Our target is the acetolactate synthase small subunit from Chryseobacterium.

Target sequence: MTGKKEFTVTVYMQNRTGVLNRVSIIFSRRRVNIESLNVTSSEMPGIKKVVFVLSEAEEAMRKIIRQIEKQIDVLQVYHHINSPVSAIVSNN

Starting minibinder: DKEKEEKEVKKFIRKIRFAAILVDKIKKLPKEERKERARQSLKNLKRFREIFYKNAIPYFTLKKHIKELKEAEKLEKEVIRKLKEIIKED

Here is the predicted structure of the unmutated complex.
């Protein structure tokens, strides 16, 4: 309990069939609970922005993020640990 | 293995080009968020450069893409400069 934190992970990826599924499988295989998933417009043609809210230990989350970054169709990953104030600002 | 080598070169160039697009979006974020995003973008660029060179892509493959690689390297230097400026903001 004390080791898990809530993260917002923002993934910019190519808008290709199967790429979101491949990223989601990384979380599933590591048994990370996805609290929410939101696909939003990235304003860039051919690129989607997916925002995950997850709970996991910080060290484990860093390893997961490195694995996502290596996916061929993933362009950039951002993450931060949530707080009530931080969560409100991050939705922009 | 040639297909993999080509994909790694294209991935390297694509990530740099995307980082350049993101710098403009990062500048529009609230101060603390843009600093953190800029730090993460710098770490990402460093990691991808390290991975790219670790793959030891053959010279004949690099030569095929030399114009794009030179353009990407120039662009990467500018992106790094801009990201460092964002991090140093008061």
């Amino acid at each position: 309990m004390t080791g898990k934190k809530e993260f917002t992970v923002t993934v910019y990826m190519q808008n290709r069939t199967g790429v979101l599924n491949r990223v989601s499988i990384i979380f599933s295989r590591r048994r990370v609970n996805i609290e929410s998933l939101n696909v939003t417009s990235s304003e860039m043609p051919g690129i989607k922005k997916v925002v995950f809210v997850l709970s996991e230990a910080e060290e484990a989350m860093r390893k997961i993020i490195r694995q996502i970054e290596k996916q061929i169709d993933v362009l950039q990953v951002y993450h931060h640990i949530n707080s009530p104030v931080s969560a409100i600002v991050s939705n922009n | 293995d040639k297909e993999k080598e080509e994909k790694e070169v294209k991935k390297f160039i694509r990530k740099i080009r995307f980082a350049a697009i993101l710098v403009d979006k990062i500048k529009k974020l609230p101060k603390e968020e843009r600093k953190e995003r800029a730090r993460q973008s710098l770490k990402n660029l460093k990691r991808f450069r390290e991975i790219f060179y670790k793959n030891a892509i053959p010279y004949f493959t690099l030569k095929k893409h030399i114009k794009e690689l030179k353009e990407a390297e120039k662009l990467e230097k500018e992106v790094i400069r801009k990201l460092k400026e964002i991090i140093k903001e008061d």

Every structure and binding outcome here is a computed prediction, and none has been measured.

## Variant 1

We begin by changing the binder's K to Q at position 10 and N to S at position 44, and the predicted effect on binding is positive. Position 10, on helix 1, has no lasting contact either way. On helix 2, the smaller serine keeps a hydrogen bond to target E69 but stops resting against target Q76. These contacts don't readily explain the gain. Both edits enter the parent sequence, the best design so far, on which we build.

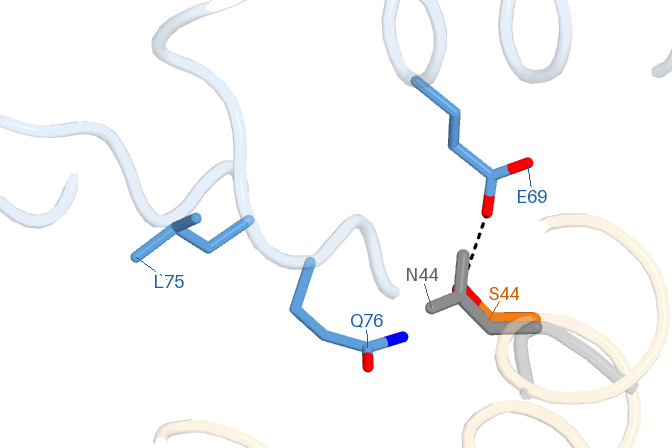
N to S at position 44 beside target E69, L75 and Q76, with the old side chain gray, the new one orange and target residues blue. These views use one predicted model apiece and draw its polar contacts as dashes; the text counts only contacts that most of the models share.

## Variant 2

Against the parent sequence, L to E at position 22, I to V at 26 and R to I at 47 are predicted to make a poorer binder. Glutamate 22 hydrogen-bonds to target Y78 but leaves target Q76, while position 26 still only grazes that tyrosine. Isoleucine 47 cannot keep arginine's salt bridge to target E69, which may be part of the cost.

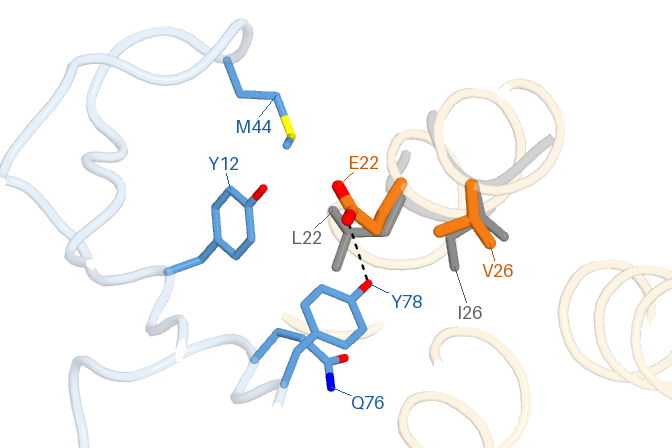
L to E at position 22 and I to V at 26, with target Y12, M44, Q76 and Y78.

## Variant 3

Next come F to L at position 18, L to Q at 22 and Q to D at 40. The computed verdict is a large loss. In the parent sequence, F18 sits in a largely hydrophobic patch formed by target Y12, M44, I47, L75 and Q76, while binder L22 and Q40 lean on target Y78. The variant cannot be placed reliably, so we can't single out a cause.

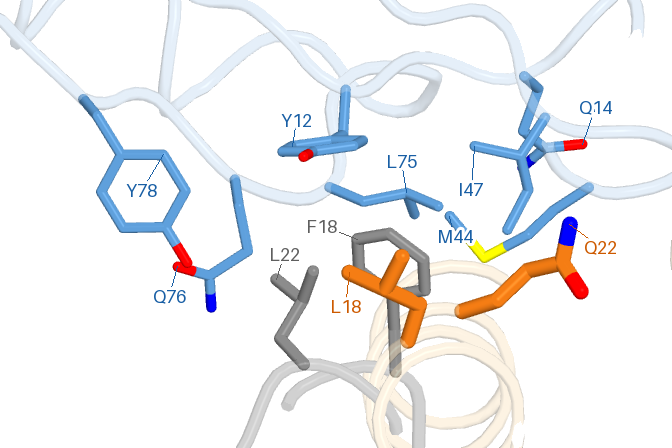
F to L at position 18 and L to Q at 22, with target Y12, M44, L75 and Y78.

## Variant 4

This variant carries R to G at position 14, F to R at 18 and R to K at 37, and its modelled binding is far weaker than the parent sequence's. Binder R14 had touched target Q14 and L75, and binder R37 target Y78. The new arrangement is uncertain, but glycine may loosen helix 1, and a charge at 18 probably suits the hydrophobic patch poorly.

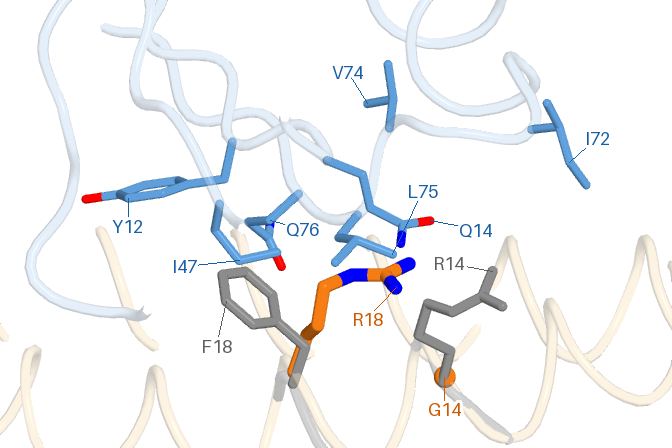
F to R at position 18 and R to G at 14, laid onto the parent sequence's pose near target Y12, Q14 and L75.

## Variant 5

The predicted effect of K to R at position 15 and F to Y at 18 is negative. Tyrosine reaches the same patch as phenylalanine, but the binder sits differently. Lysine 15 had hydrogen-bonded to target Q76 and the backbone of target L75, whereas arginine goes to target M44, P45 and I47. Either edit could be behind the shift.

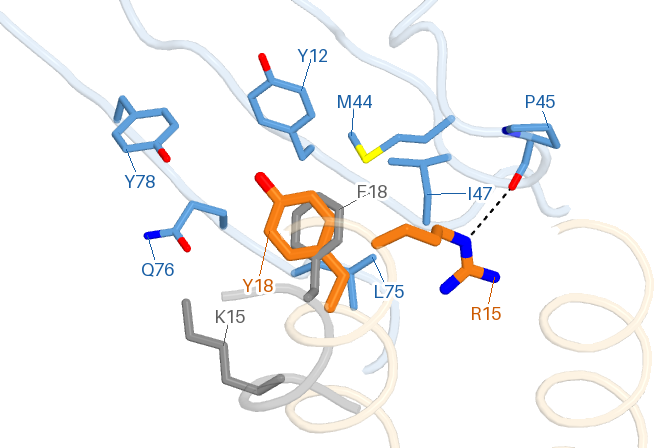
F to Y at position 18 and K to R at 15, with target M44, P45, I47 and L75.

## Variant 6

With R to Y at position 14 and F to L at 18, we expect a poorer binder than the parent sequence. Leucine keeps most of phenylalanine's neighbors. Position 14, however, leaves target Q14 and L75 for target Y12 and Y78 as the binder settles into another, apparently less favorable, orientation.

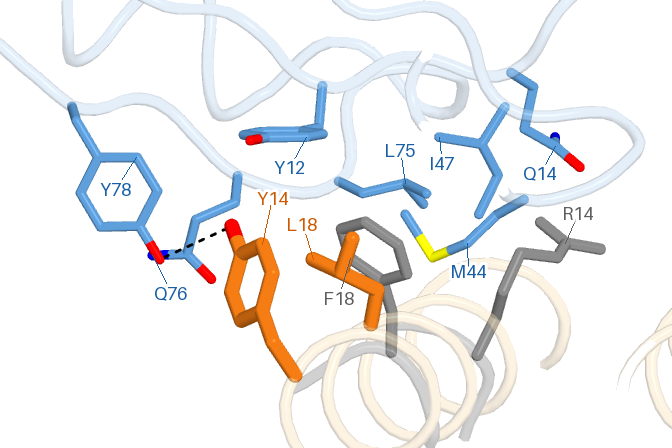
F to L at position 18 and R to Y at 14, with target Y12, Q14, L75 and Y78.

## Variant 7

Now take R to Y at position 37 and S to L at 44. The prediction is a heavy loss. Arginine had lain against target Y78, and serine had given target E69 a hydrogen bond that a leucine side chain cannot supply. That could matter, though we have no trustworthy complex to check.

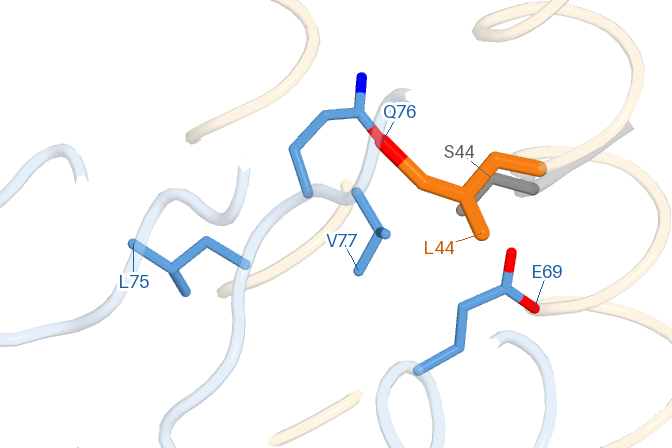
S to L at position 44, with target E69, L75, Q76 and V77.

## Variant 8

Here we assess R to Q at position 37 with Q to N at 40, and predicted binding falls far below that of the parent sequence. Both original residues touched target Y78, and glutamine 40 hydrogen-bonded to the backbone of target H79. The shorter replacements may fail to reach this strand, although their placement is unresolved.

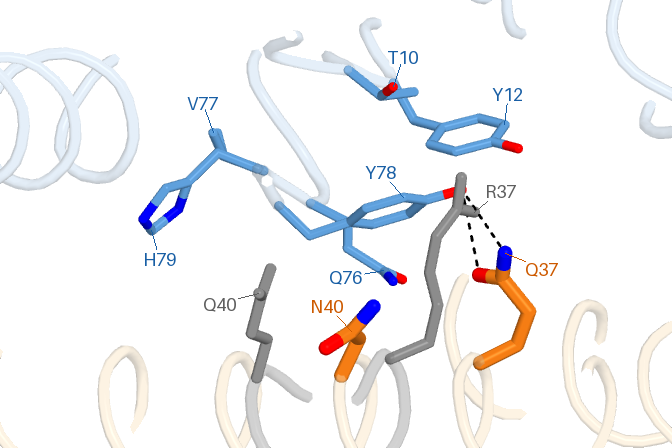
Q to N at position 40 and R to Q at 37, with target Y12, Y78 and H79.

## Variant 9

Together, F to V at position 18, Q to G at 40 and S to Q at 41 have a strongly negative effect on computed binding. No dependable complex emerges. Valine may underfill the hydrophobic patch, glycine has no side chain to offer target H79, and glutamine may be too long where serine hydrogen-bonded to target Y78.

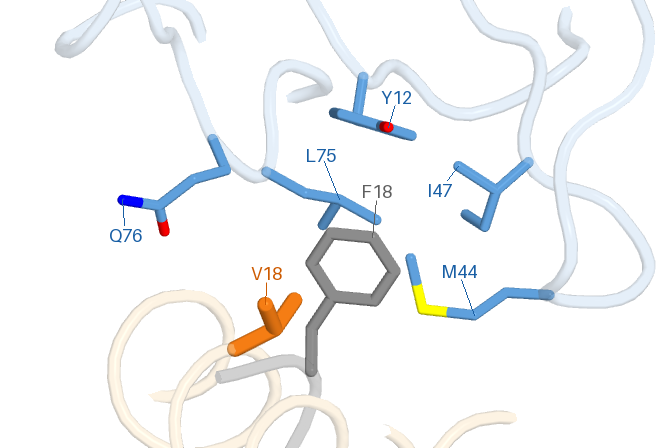
F to V at position 18, with target Y12, M44, I47 and L75.

## Variant 10

Compared with the parent sequence, I to M at position 26 and L to A at 62 are predicted to give a better binder. Position 26 only brushes target Y78 before and after, and loop position 62 has no stable contact. Binder K25 shifts its packing from target E43 to M44, but the interface offers no clear explanation. Both edits carry forward.

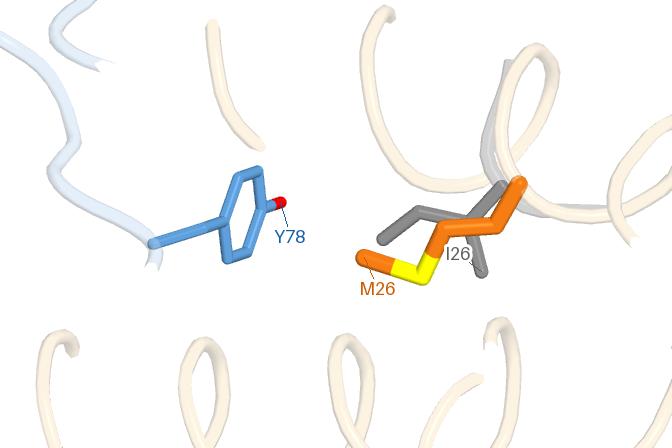
I to M at position 26, with target Y78.

## Variant 11

We turn to F to H at position 18, L to V at 22 and R to M at 47. The modelled verdict is a large loss. Without a credible placement, we can only reason from the old contacts. Histidine brings polarity to the hydrophobic patch, valine has less reach toward target Y12 and Y78, and methionine cannot form the salt bridge to target E69.

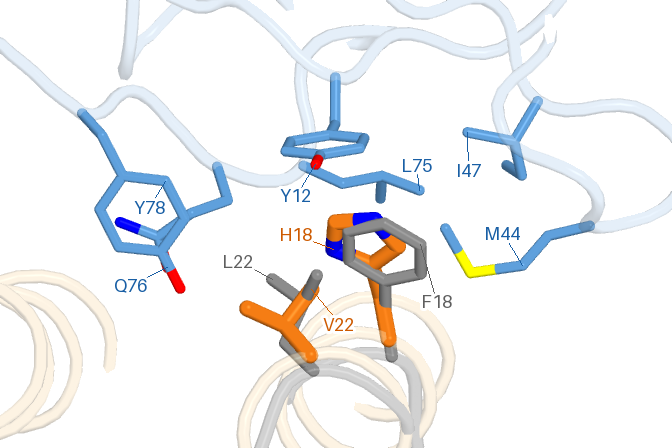
F to H at position 18 and L to V at 22, laid onto the parent sequence's pose near target Y12, M44 and Y78.

## Variant 12

For the variant with F to Y at position 18, L to D at 29 and E to Q at 33, expected binding is weaker than the parent sequence's. Positions 29 and 33 never settle against the target. Tyrosine 18 keeps target I47 and L75 but loses Y12, M44 and Q76, and binder S41 loses its hydrogen bond to target Y78. Perhaps the added hydroxyl fits the patch badly.

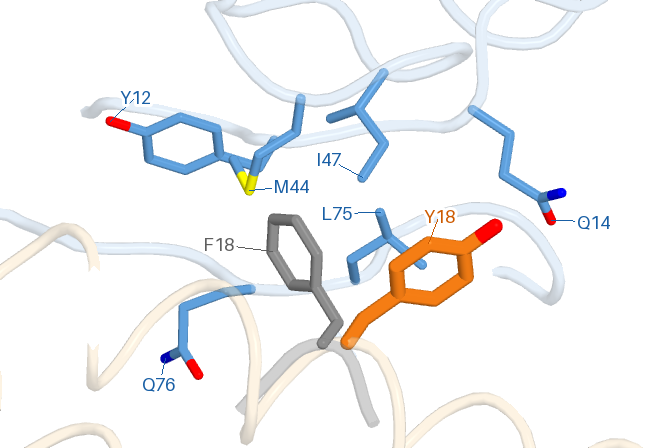
F to Y at position 18, with target Y12, M44, I47 and L75.

## Variant 13

The computed effect of R to Y at position 14, S to I at 41 and F to L at 48 is sharply negative. Tyrosine only skims target Q14, to which arginine had hydrogen-bonded. Isoleucine meets target Y78 without serine's hydrogen bond, and position 48 loses a marginal contact with target E69. The missing polar interactions are plausible causes.

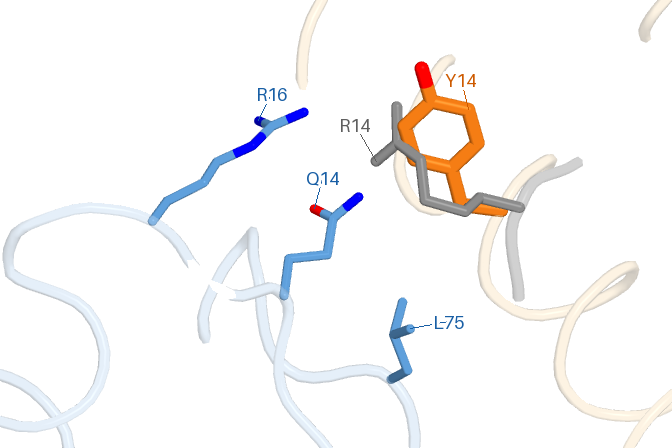
R to Y at position 14, with target Q14, R16 and L75.

## Variant 14

Against the parent sequence, E to H at position 8, F to L at 18 and S to T at 41 are predicted to improve the binder. Histidine makes no consistent contact. Leucine holds target Y12, M44 and L75, and threonine's hydroxyl preserves the bond to target Y78. Binder R14 and R17 also close in on target M44.

All three edits carry forward. Notice that leucine 18 appeared in two losing variants, so its value probably depends on the residues that accompany it.

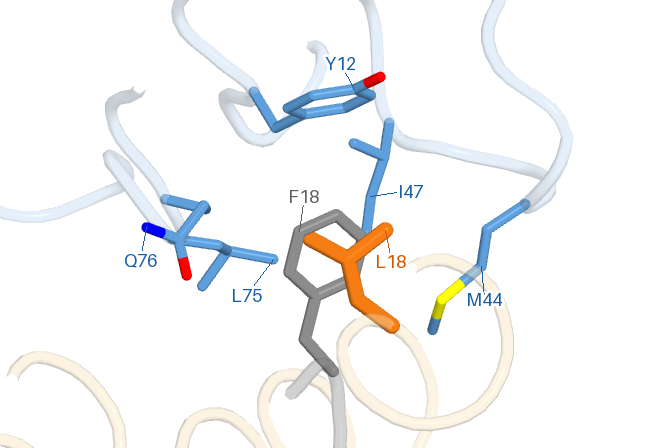
F to L at position 18, with target Y12, M44, I47 and L75.

## Variant 15

Consider K to I at position 11, L to P at 18 and K to Q at 25. The predicted result is a steep loss. Position 11 lets go of target L75, position 18 loses target Y12, and position 25 gives up its salt bridge to target E43. Proline also lacks the backbone hydrogen that a helix relies on, so it may distort helix 1.

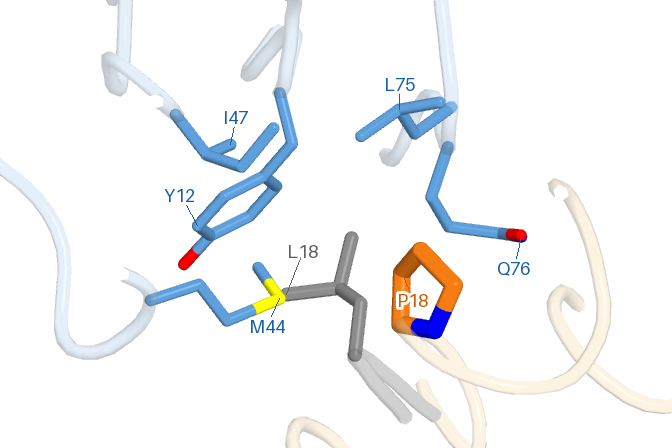
L to P at position 18, with target Y12, M44 and L75.

## Variant 16

This time the edits are L to D at position 18 and F to V at 48, and modelled binding is much weaker than the parent sequence's. The binder finds no convincing position. Since its F48 had no regular contact, suspicion falls on aspartate, whose charge would be costly to bury against target Y12, M44 and L75.

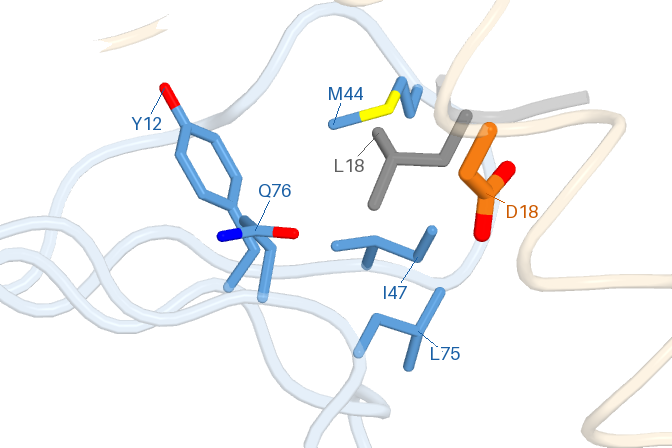
L to D at position 18, with target Y12, M44 and L75.

## Variant 17

The effect of K to A at position 7, L to Q at 22 and K to E at 25 on predicted binding is positive. Alanine picks up target I72. Glutamine leaves target Y78, stays against target Y12 and hydrogen-bonds to target E43. Glutamate 25 replaces a salt bridge to that same E43 with a like-charge pairing, so the new contacts may outweigh some repulsion. All three edits are kept.

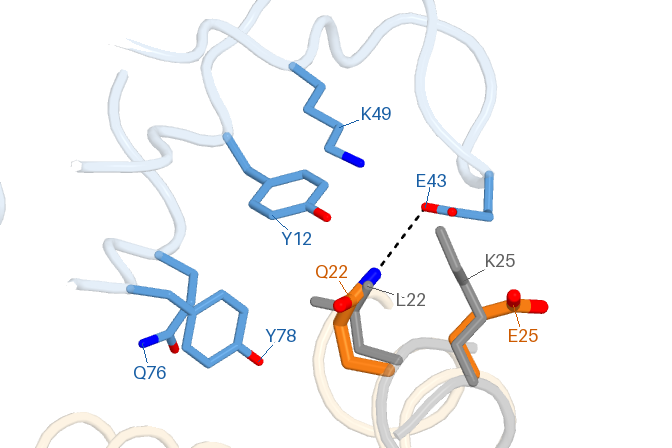
L to Q at position 22 and K to E at 25, with target Y12, E43, K49 and Y78.

## What this target wants

Variant 17 is our best design overall, with a confidently modelled interface and far better predicted binding than the start. It combines the edits of variants 1, 10, 14 and 17.

Final sequence: DKEKEEAHVQKFIRKIRLAAIQVDEMKKLPKEERKERARQTLKSLKRFREIFYKNAIPYFTAKKHIKELKEAEKLEKEVIRKLKEIIKED

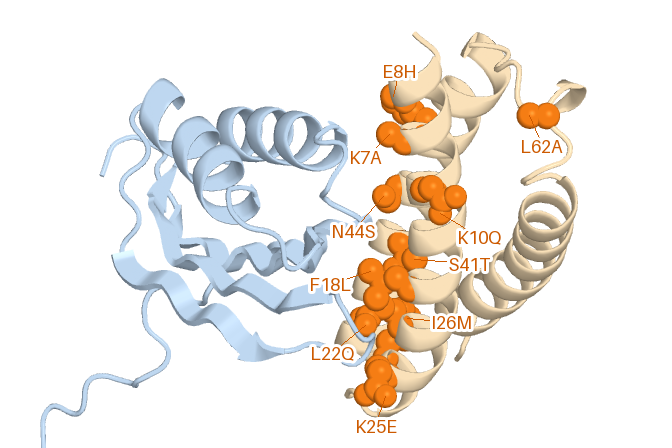
The whole final complex, with the target pale blue, the binder pale orange and side chains that differ from the start as orange spheres.

So what do the predictions favor? The edits always came in groups, so each preference is an inference. On binder helix 1, they favor a hydrophobic residue at position 18, leucine or phenylalanine, against target Y12, M44 and L75. Around it, binder R14, R17 and I21 cover target M44, while binder K11 and K15 use their long reach to hydrogen-bond to the target's backbone. Binder A7 and H8 meet target I72, and position 22 accommodates leucine or, in the final setting, a glutamine that bonds to target E43.

On helix 2, they favor long polar side chains, R37 and Q40, along the target strand bearing Y78 and H79. They also favor a small hydroxyl-bearing residue at 41 to bond with target Y78, and arginine at 47 to pair with target E69.

The predictions argue against charge or proline at binder position 18, and variants with tyrosine, histidine or valine there also fall behind. They likewise discourage glycine or tyrosine at 14, shortening 37 and 40, and bulky replacements at 41 or 44.